The target is the antirestriction protein ArdA from Cytophagales, with this sequence: MNLKAKCSETATMSSYLTILELIARVRLGKEVEQWLSYVQEAESAFIRWLSIGKDKNQFIVTYFESFDEGDEGFHDVHEFSVLDPEDAPYGTGYEFDSVEEALAFATEAYGASIDKFVAGGMIYTEYAKHFLHPPM

The starting antibody Fv, its heavy chain (HC) and light chain (LC) each numbered sequentially, is: VH: EVQLVQSGAEVKKPGESLKISCKGSGYTFTDYAMAWVRQMPGKGLEWMGMIYLQLSLIRYSPSFQGQVTISADKSITTAYLQWSSLKASDTAMYYCARVIVQGGLRYDYWGQGTLVTVSS VL: DIVMTQTPLSSPVTLGQPASISCRSSQSLEYVPGLYALSWLQQRPGQPPRLLIYKASNRFSGVPDRFSGSGAGTDFTLKISRVEAEDVGVYYCMQAVQVPYTFGGGTKVEIK

Here is the predicted structure of the unmutated complex.
């Protein structure tokens, strides 16, 4: 259980990985995550985000769309409901032979920024930051 | 203002080496990729490859892999295209193009071109 | 390799009249659901290429609104609503889904 996911007072700033840390983590099979955007619709809001991990010898980029179900005391984006549970209950996955191609795909396809990845499990710090500075 | 300025025209003989350059200015060089595109006289465009500067990733078209070398010097914001041994069939116009990598790859600014003529 | 087929090869047009250029790919250009990595370029005589349209339908900054792109999957169209003298040149479609990235053979637009 990640206790920092439930406490906003100590996690108001995201700790972005350097590119060297990012590549090393993913090669070792440690997940990384990125907040892509917040989408406000007339009757709903959702978060676009992605993760990169390793399964056997493949690197997996997984894209998520999650409803904004948080509040002042609940920032755990991993616990939010997905928008399309029938077709993509676990996100949309893409496989690659190298970390570099996986990162290139995340950037090319989903607009990821190489310098804005956080360690796996730390996406809540991005939500907390967004909650304190909501879009206008 | 974004500018891509390429090195001047070249007249070469078969078997000679050549390195042409593309200097980018007016933007953060490492935030983009740089592509090379060939246009043979009177013909269309051919993608040769690109260098993805932030990741140190180079992609080549299979038709050009082993035939040319793509490189860059980040300290002077310059990309290069290089032949170790030119052929007469390398006579063409060569363009560099800046690539916005986020959101489906966009070739938004192009250099003026470098004419390479290879003849005996 | 993804083959990009443009029609027509040549499009002579009367000033002020519309022009329509077709681009067909041998495979879908969808890179994520609903988005297509298809660009349109213009090359005026003696000039480098210039970006007009990206992601099938998005007009690049500074491109006149008489240019529009449409299409999905494997079929794409560039339209010029009222051709002007400055629109003379060769137009190329380009895919950026799969290496090698490939261009169509070009369509020459000229004033008749």
């Amino acid at each position: 259980m990640n206790l920092k996911a439930k406490c906003s007072e100590t996690a108001t700033m995201s700790s972005y990985l350097t590119i060297l840390e990012l590549i090393a983590r993913v090669r070792l099979g440690k997940e990384v995550e990125q907040w892509l955007s917040y989408v406000q619709e007339a009757e709903s809001a959702f978060i676009r985000w992605l993760s990169i991990g390793k399964d056997k010898n493949q690197f997996i980029v997984t894209y998520f769309e999650s409803f904004d179900e948080g509040d002042e005391g609940f920032h755990d984006v991993h616990e939010f409901s997905v928008l399309d549970p029938e077709d993509a209950p676990y996100g949309t996955g893409y496989e690659f032979d190298s970390v570099e191609e996986a990162l290139a795909f995340a950037t090319e396809a989903y607009g990821a920024s190489i310098d804005k990845f956080v360690a796996g499990g730390m996406i809540y710090t991005e939500y907390a930051k967004h909650f304190l500075h909501p879009p206008m | 203002e974004v500018q891509l300025v390429q090195s001047g025209a070249e007249v070469k003989k078969p078997g000679e080496s050549l390195k042409i350059s593309c200097k980018g200015s007016g933007y953060t060089f490492t935030d983009y990729a740089m592509a090379w595109v060939r246009q043979m006289p009177g013909k269309g465009l051919e993608w040769m490859g690109m260098i993805y500067l932030q990741l140190s990733l180079i992609r080549y078209s299979p038709s050009f892999q082993g035939q040319v070398t793509i490189s860059a010097d980040k300290s002077i914001t310059t990309a290069y295209l290089q032949w170790s041994s030119l052929k007469a069939s390398d006579t063409a116009m060569y363009y560099c193009a800046r690539v916005i990598v986020q959101g489906g790859l966009r070739y938004d600014y192009w250099g003026q071109g470098t004419l390479v003529t290879v003849s005996s | 390799d993804i083959v990009m087929t443009q029609t027509p090869l040549s499009s002579p047009v009367t000033l002020g009249q519309p022009a329509s250029i077709s681009c067909r790919s041998s495979q879908s250009l969808e890179y994520v659901p609903g988005l297509y990595a298809l660009s349109w370029l213009q090359q005026r005589p003696g000039q480098p290429p210039r970006l007009l349209i990206y992601k099938a339908s998005n007009r690049f900054s500074g491109v006149p609104d008489r240019f529009s792109g449409s299409g999905a999957g494997t079929d794409f169209t560039l339209k010029i609503s009222r051709v002007e003298a400055e629109d003379v040149g060769v137009y190329y479609c380009m895919q950026a889904v799969q290496v090698p990235y490939t261009f169509g053979g070009g369509t020459k637009v000229e004033i008749k």

None of these binders has been made or tested; all structures and binding effects are computed predictions.

LC Pro33, in CDR-L1, only grazes the target's Tyr94 and Tyr110. Should we worry that LC P33L might wreck binding? Yes, binding is predicted to worsen sharply, so the starting Fv remains our working design. The variant finds no reliable position on the target. Such faint contacts hardly explain that, but proline's ring restricts the backbone and may hold this loop in shape.

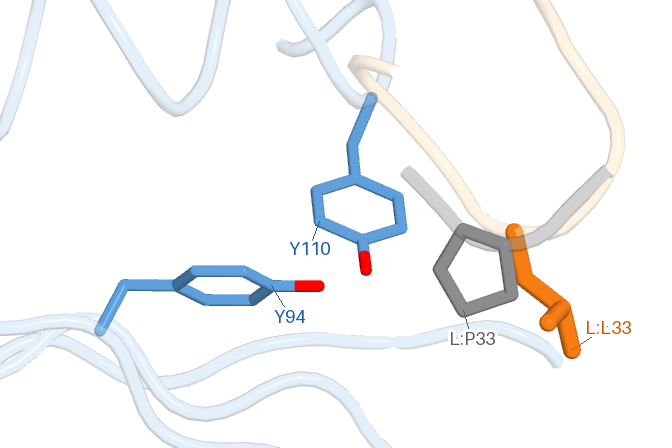
LC P33L is overlaid on the earlier pose, with the old side chain gray, the new one orange, and the target's Tyr94 and Tyr110 blue. Throughout, dashed lines are the polar contacts of just the one model drawn; only those that persist from model to model count as bonds in the text.

HC Gln102, in CDR-H3, rests against the target's Thr107 and Gly111. Is the HC Q102N variant worse at binding ArdA than the working design? No, it is predicted to be about equivalent, and we keep glutamine. The shorter amide stays against Gly111 and hydrogen-bonds to its backbone, but leaves Thr107. Elsewhere, HC Leu57 picks up the target's Glu101 while HC Leu55 loses its Ile114, so gains and losses plausibly cancel.

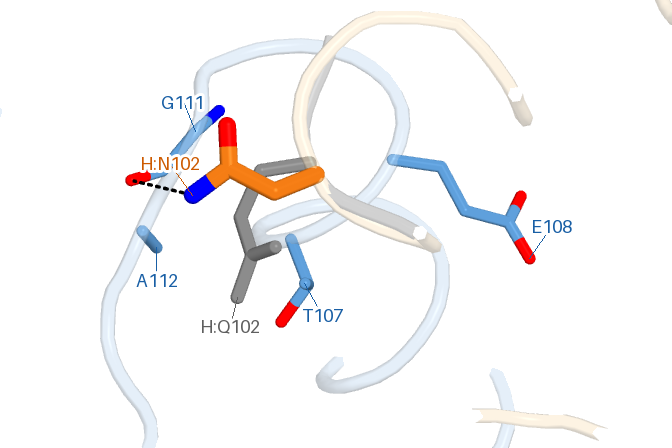
HC Q102N is shown with the target's Thr107, Glu108, Gly111 and Ala112.

Next door, HC Val101 sits against the target's Thr107. Does HC V101Q bind less well than the working design? Yes, far less well in the prediction, and valine stays. No convincing complex emerges. Glutamine is longer and more flexible than valine, and it may not fit so close to the target's helix.

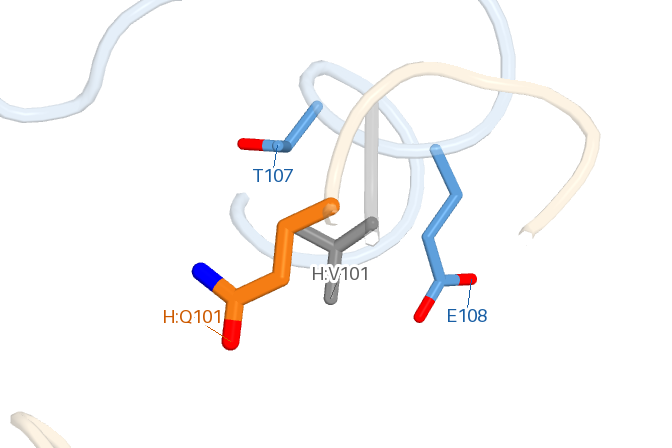
HC V101Q is overlaid on the earlier pose beside the target's Thr107 and Glu108.

Take the same valine against Thr107 and make HC V101T. Does binding go up, go down or stay flat? Up, says the prediction, and this becomes the working design. The threonine itself only brushes the target's Thr107 and Glu108. Around it, HC Gln102 gains a hydrogen bond to the target's Ser113, while HC Gln54 and HC Leu57 meet its Ile19 and Glu101, respectively. HC Tyr52 stops packing against the target's Glu108, and HC Leu55 leaves its Ile114. Unlike glutamine, threonine adds polarity while keeping valine's compact, branched shape, which may let the loops settle more favorably.

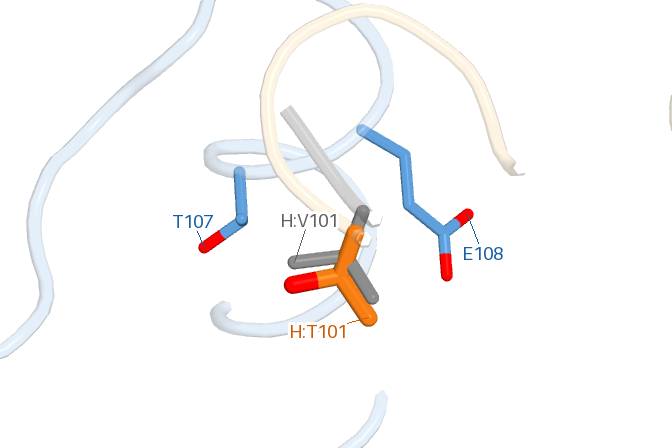
HC V101T is shown with the target's Thr107 and Glu108.

LC Val32, in CDR-L1, nestles against the target's Ala109 and Tyr110 at the end of a helix. Is there reason to fear LC V32D? Yes, predicted binding falls steeply, and we discard the mutation. The variant cannot be placed with confidence. Aspartate probably pays heavily for shedding water against a methyl group and an aromatic ring, and the target's nearby acidic residues may repel it too.

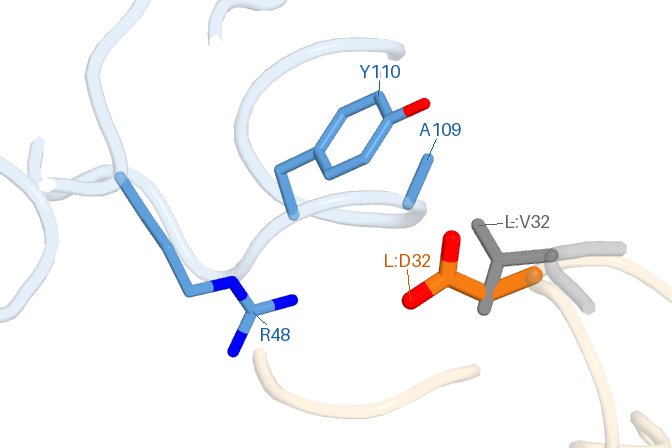
LC V32D is overlaid on the earlier pose with the target's Arg48, Ala109 and Tyr110.

In CDR-H2, HC Gln54 now touches the target's Ile19. Is HC Q54L worse at binding the target than the working design? Yes, it is computed to be much worse, so glutamine stays. There is no dependable bound structure to inspect. Leucine beside isoleucine sounds like a good match, so the old contact does not explain this; perhaps the position is partly exposed and needs a polar tip.

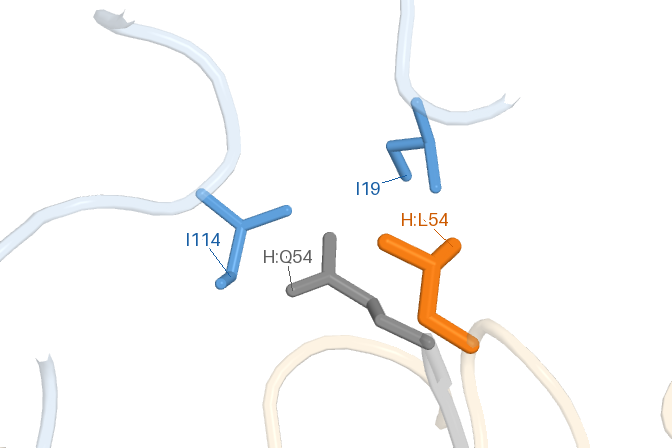
HC Q54L is overlaid on the earlier pose near the target's Ile19 and Ile114.

Along the same loop, HC Leu57 lies across the target's Glu100 and Glu101. Is HC L57D a poorer binder than the working design? Yes, by a wide predicted margin, and we set it aside. Its placement on the target becomes uncertain. Leucine can rest on the hydrocarbon stems of those glutamates, whereas aspartate likely brings like charges together.

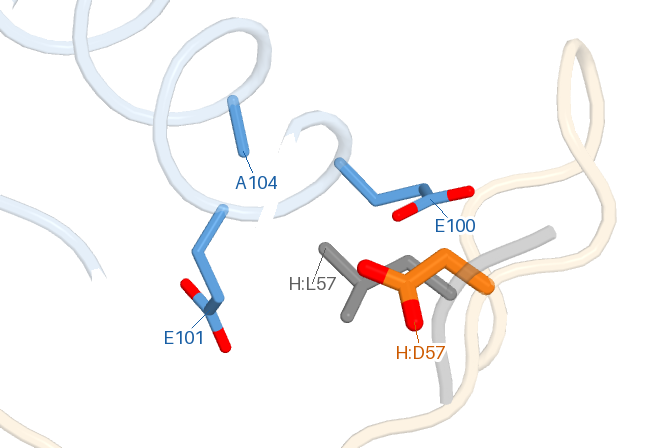
HC L57D is overlaid on the earlier pose with the target's Glu100, Glu101 and Ala104.

HC Leu55, also in CDR-H2, tucks against Leu103 and Ala104 on the target's helix. Up, down or flat: what does HC L55Y do to binding? Down, and far down in the prediction, so we keep leucine. The tyrosine reaches the target's Glu100 and Ile114 and hydrogen-bonds to the backbone of Ala104, but the original packing is gone. The larger ring probably cannot sit where leucine does, and its new contacts seem a poor exchange for that hydrophobic fit.

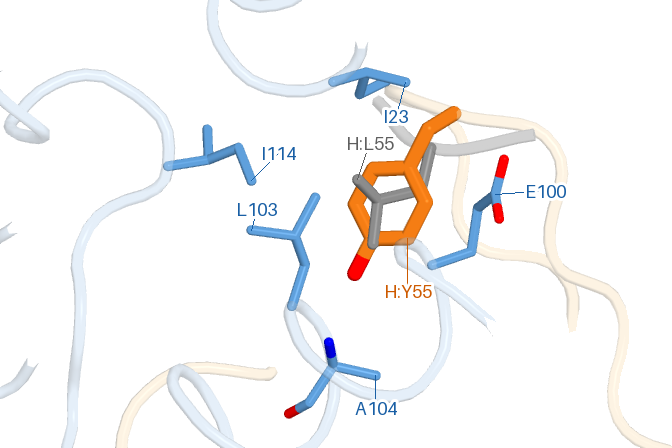
HC L55Y is shown with the target's Ile23, Glu100, Leu103, Ala104 and Ile114.

Return to HC Leu57, lying on the target's Glu100 and Glu101. Should we worry about HC L57V? Yes, binding is expected to weaken, though less than with aspartate, and leucine stays. Valine holds on to Glu100 but loses Glu101. HC Tyr52 and HC Leu55 regain their packing with the target's Glu108 and Ile114, without making up the difference. Together, the two mutations suggest that this position needs reach as well as freedom from negative charge.

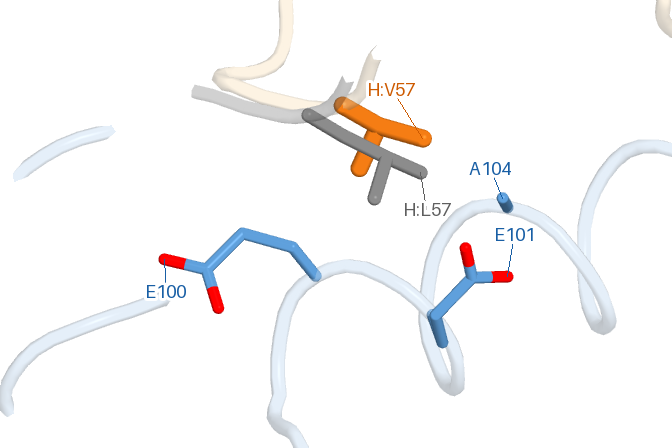
HC L57V is shown with the target's Glu100, Glu101 and Ala104.

HC Tyr52, in CDR-H2, leans on the target's Ala104 and hydrogen-bonds to its Glu108. Is HC Y52A worse at binding ArdA than the working design? Yes, it is predicted to be far worse, and we retain tyrosine. No trustworthy binding arrangement is found. Alanine has neither the ring nor the hydroxyl, so it presumably gives up both interactions at once.

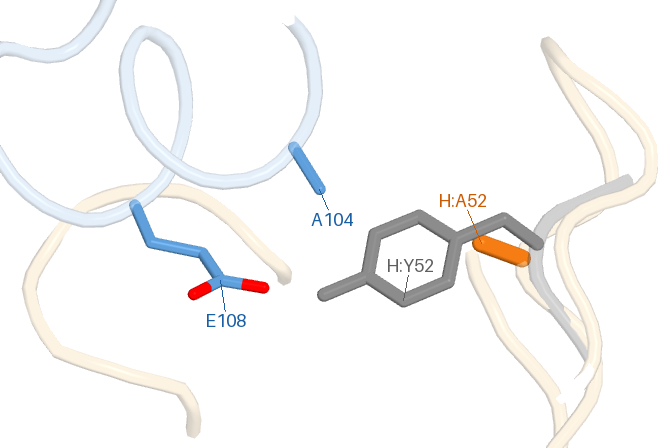
HC Y52A is overlaid on the earlier pose beside the target's Ala104 and Glu108.

From CDR-H3, HC Leu105 presses on that same target residue, Glu108. Does HC L105G bind less well than the working design? Yes, modelled binding is much poorer, so leucine remains. Glycine makes no lasting contact with the target, although HC Tyr52 gains packing against Glu108. Removing the side chain probably leaves a gap, and it may loosen a loop whose backbone hydrogen-bonds to the target.

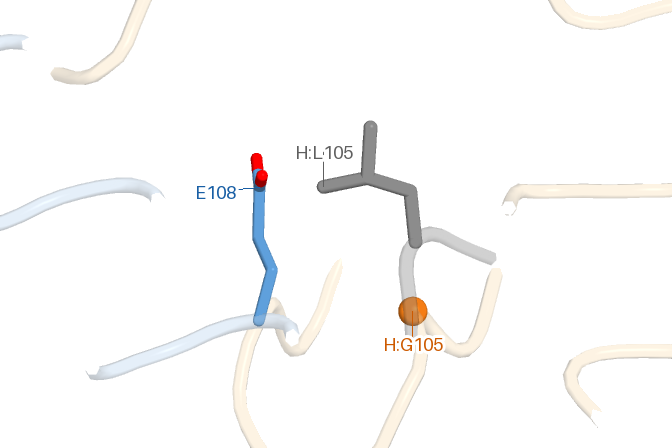
HC L105G is shown with the target's Glu108.

LC Ala37, in CDR-L1, has no consistent contact with the target. Does LC A37M send binding up, send it down or leave it flat? Up, by a large predicted margin, and it joins HC V101T in the working design. Methionine makes no consistent contact either. However, LC Tyr31 now lies against the target's Phe105 and Glu108 and hydrogen-bonds to the latter. The effect therefore seems indirect: the longer side chain may fill space within the antibody and support the loop that presents this tyrosine.

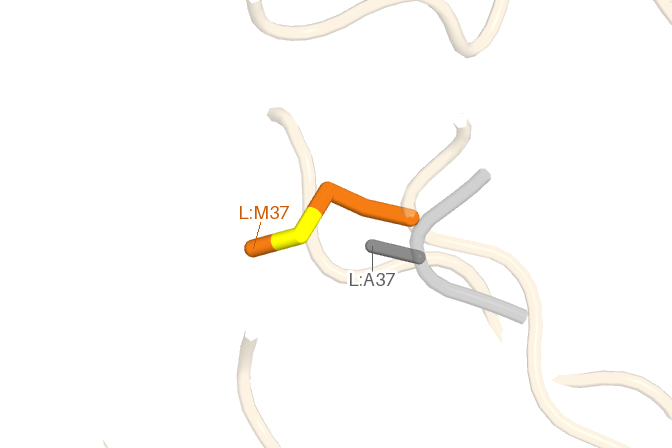
LC A37M is shown with no target residue close enough to be drawn.

LC Tyr31 now spans the target's Phe105, Glu108 and Ala109, with that hydrogen bond to Glu108. Should we fear that LC Y31S harms binding? Yes, binding is predicted to worsen, and tyrosine stays. Serine merely skims the target's Ala109 and Tyr110, and the antibody shifts. HC Gln102 and HC Gly103 gain contacts with the target's Ser113, and HC Leu55 trades its Ala104 for its Ile114. Meanwhile, HC Gln54 and HC Leu57 lose the target's Ile114 and Glu100. Serine keeps a hydroxyl but apparently lacks the reach and surface to anchor this side.

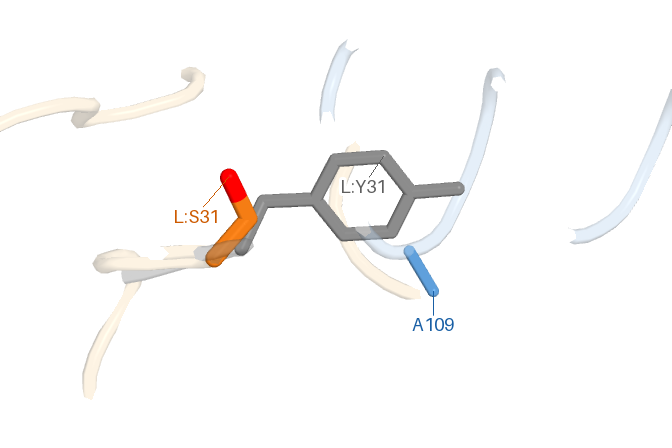
LC Y31S is shown beside the target's Ala109, with the old binder overlaid on the new pose.

HC Leu53, in CDR-H2, makes no persistent contact with ArdA. Is HC L53A worse at binding the target than the working design? Yes, far worse in the prediction, and we keep leucine. The variant has no well-defined place on the target. Direct contacts cannot explain this, but leucine may brace the loop between HC Tyr52 and HC Gln54.

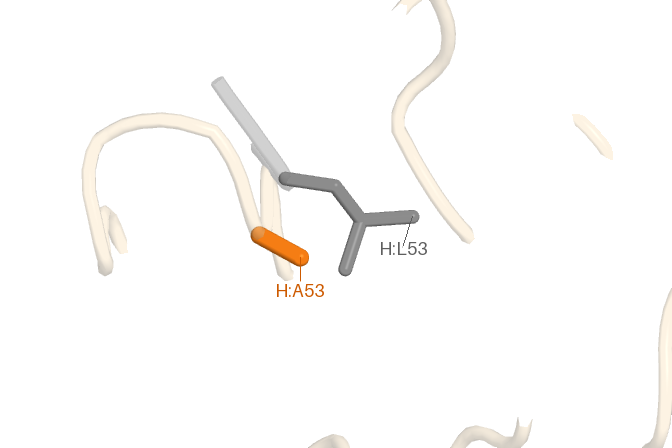
HC L53A is overlaid on the earlier pose, with no target residue near enough to be drawn.

The best design overall is HC V101T + LC A37M, with a confidently modelled interface and far better predicted binding than the starting Fv. Its sequence is: VH: EVQLVQSGAEVKKPGESLKISCKGSGYTFTDYAMAWVRQMPGKGLEWMGMIYLQLSLIRYSPSFQGQVTISADKSITTAYLQWSSLKASDTAMYYCARVITQGGLRYDYWGQGTLVTVSS VL: DIVMTQTPLSSPVTLGQPASISCRSSQSLEYVPGLYMLSWLQQRPGQPPRLLIYKASNRFSGVPDRFSGSGAGTDFTLKISRVEAEDVGVYYCMQAVQVPYTFGGGTKVEIK

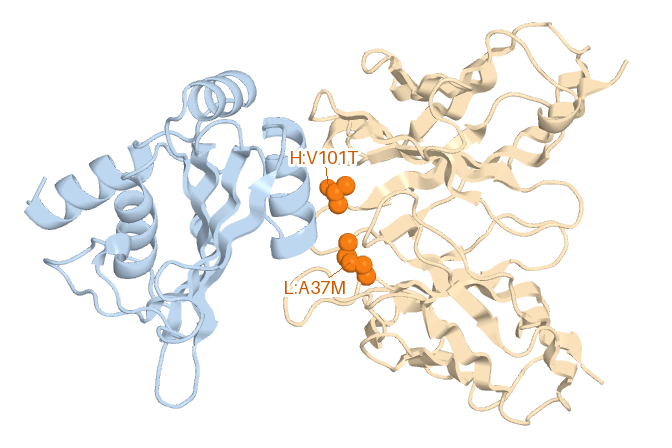
The whole final complex shows the target in pale blue and the binder in pale orange, with the side chains from HC V101T + LC A37M as orange spheres.

So what does this target want from a binder? The predictions favor a grip along its helix from Glu100 to Tyr110, centered on Glu108. That residue takes a hydrogen bond from HC Tyr52, packing from HC Leu105, both from LC Tyr31, and backbone hydrogen bonds from CDR-H3. HC Arg59, never varied here, forms salt bridges with it and with the target's Glu101.

Around that center, the predictions favor leucine at HC 55 and HC 57, nonpolar valine at LC 32, polar glutamine at HC 54 and compact threonine at HC 101. Either glutamine or asparagine serves at HC 102. They also favor residues that seem to support the loops with little or no target contact: LC Pro33, LC Met37 and HC Leu53. They argue against negative charge at LC 32 or HC 57, a bulky ring at HC 55, a long side chain at HC 101, and trimming the tyrosines and leucines that carry the interface.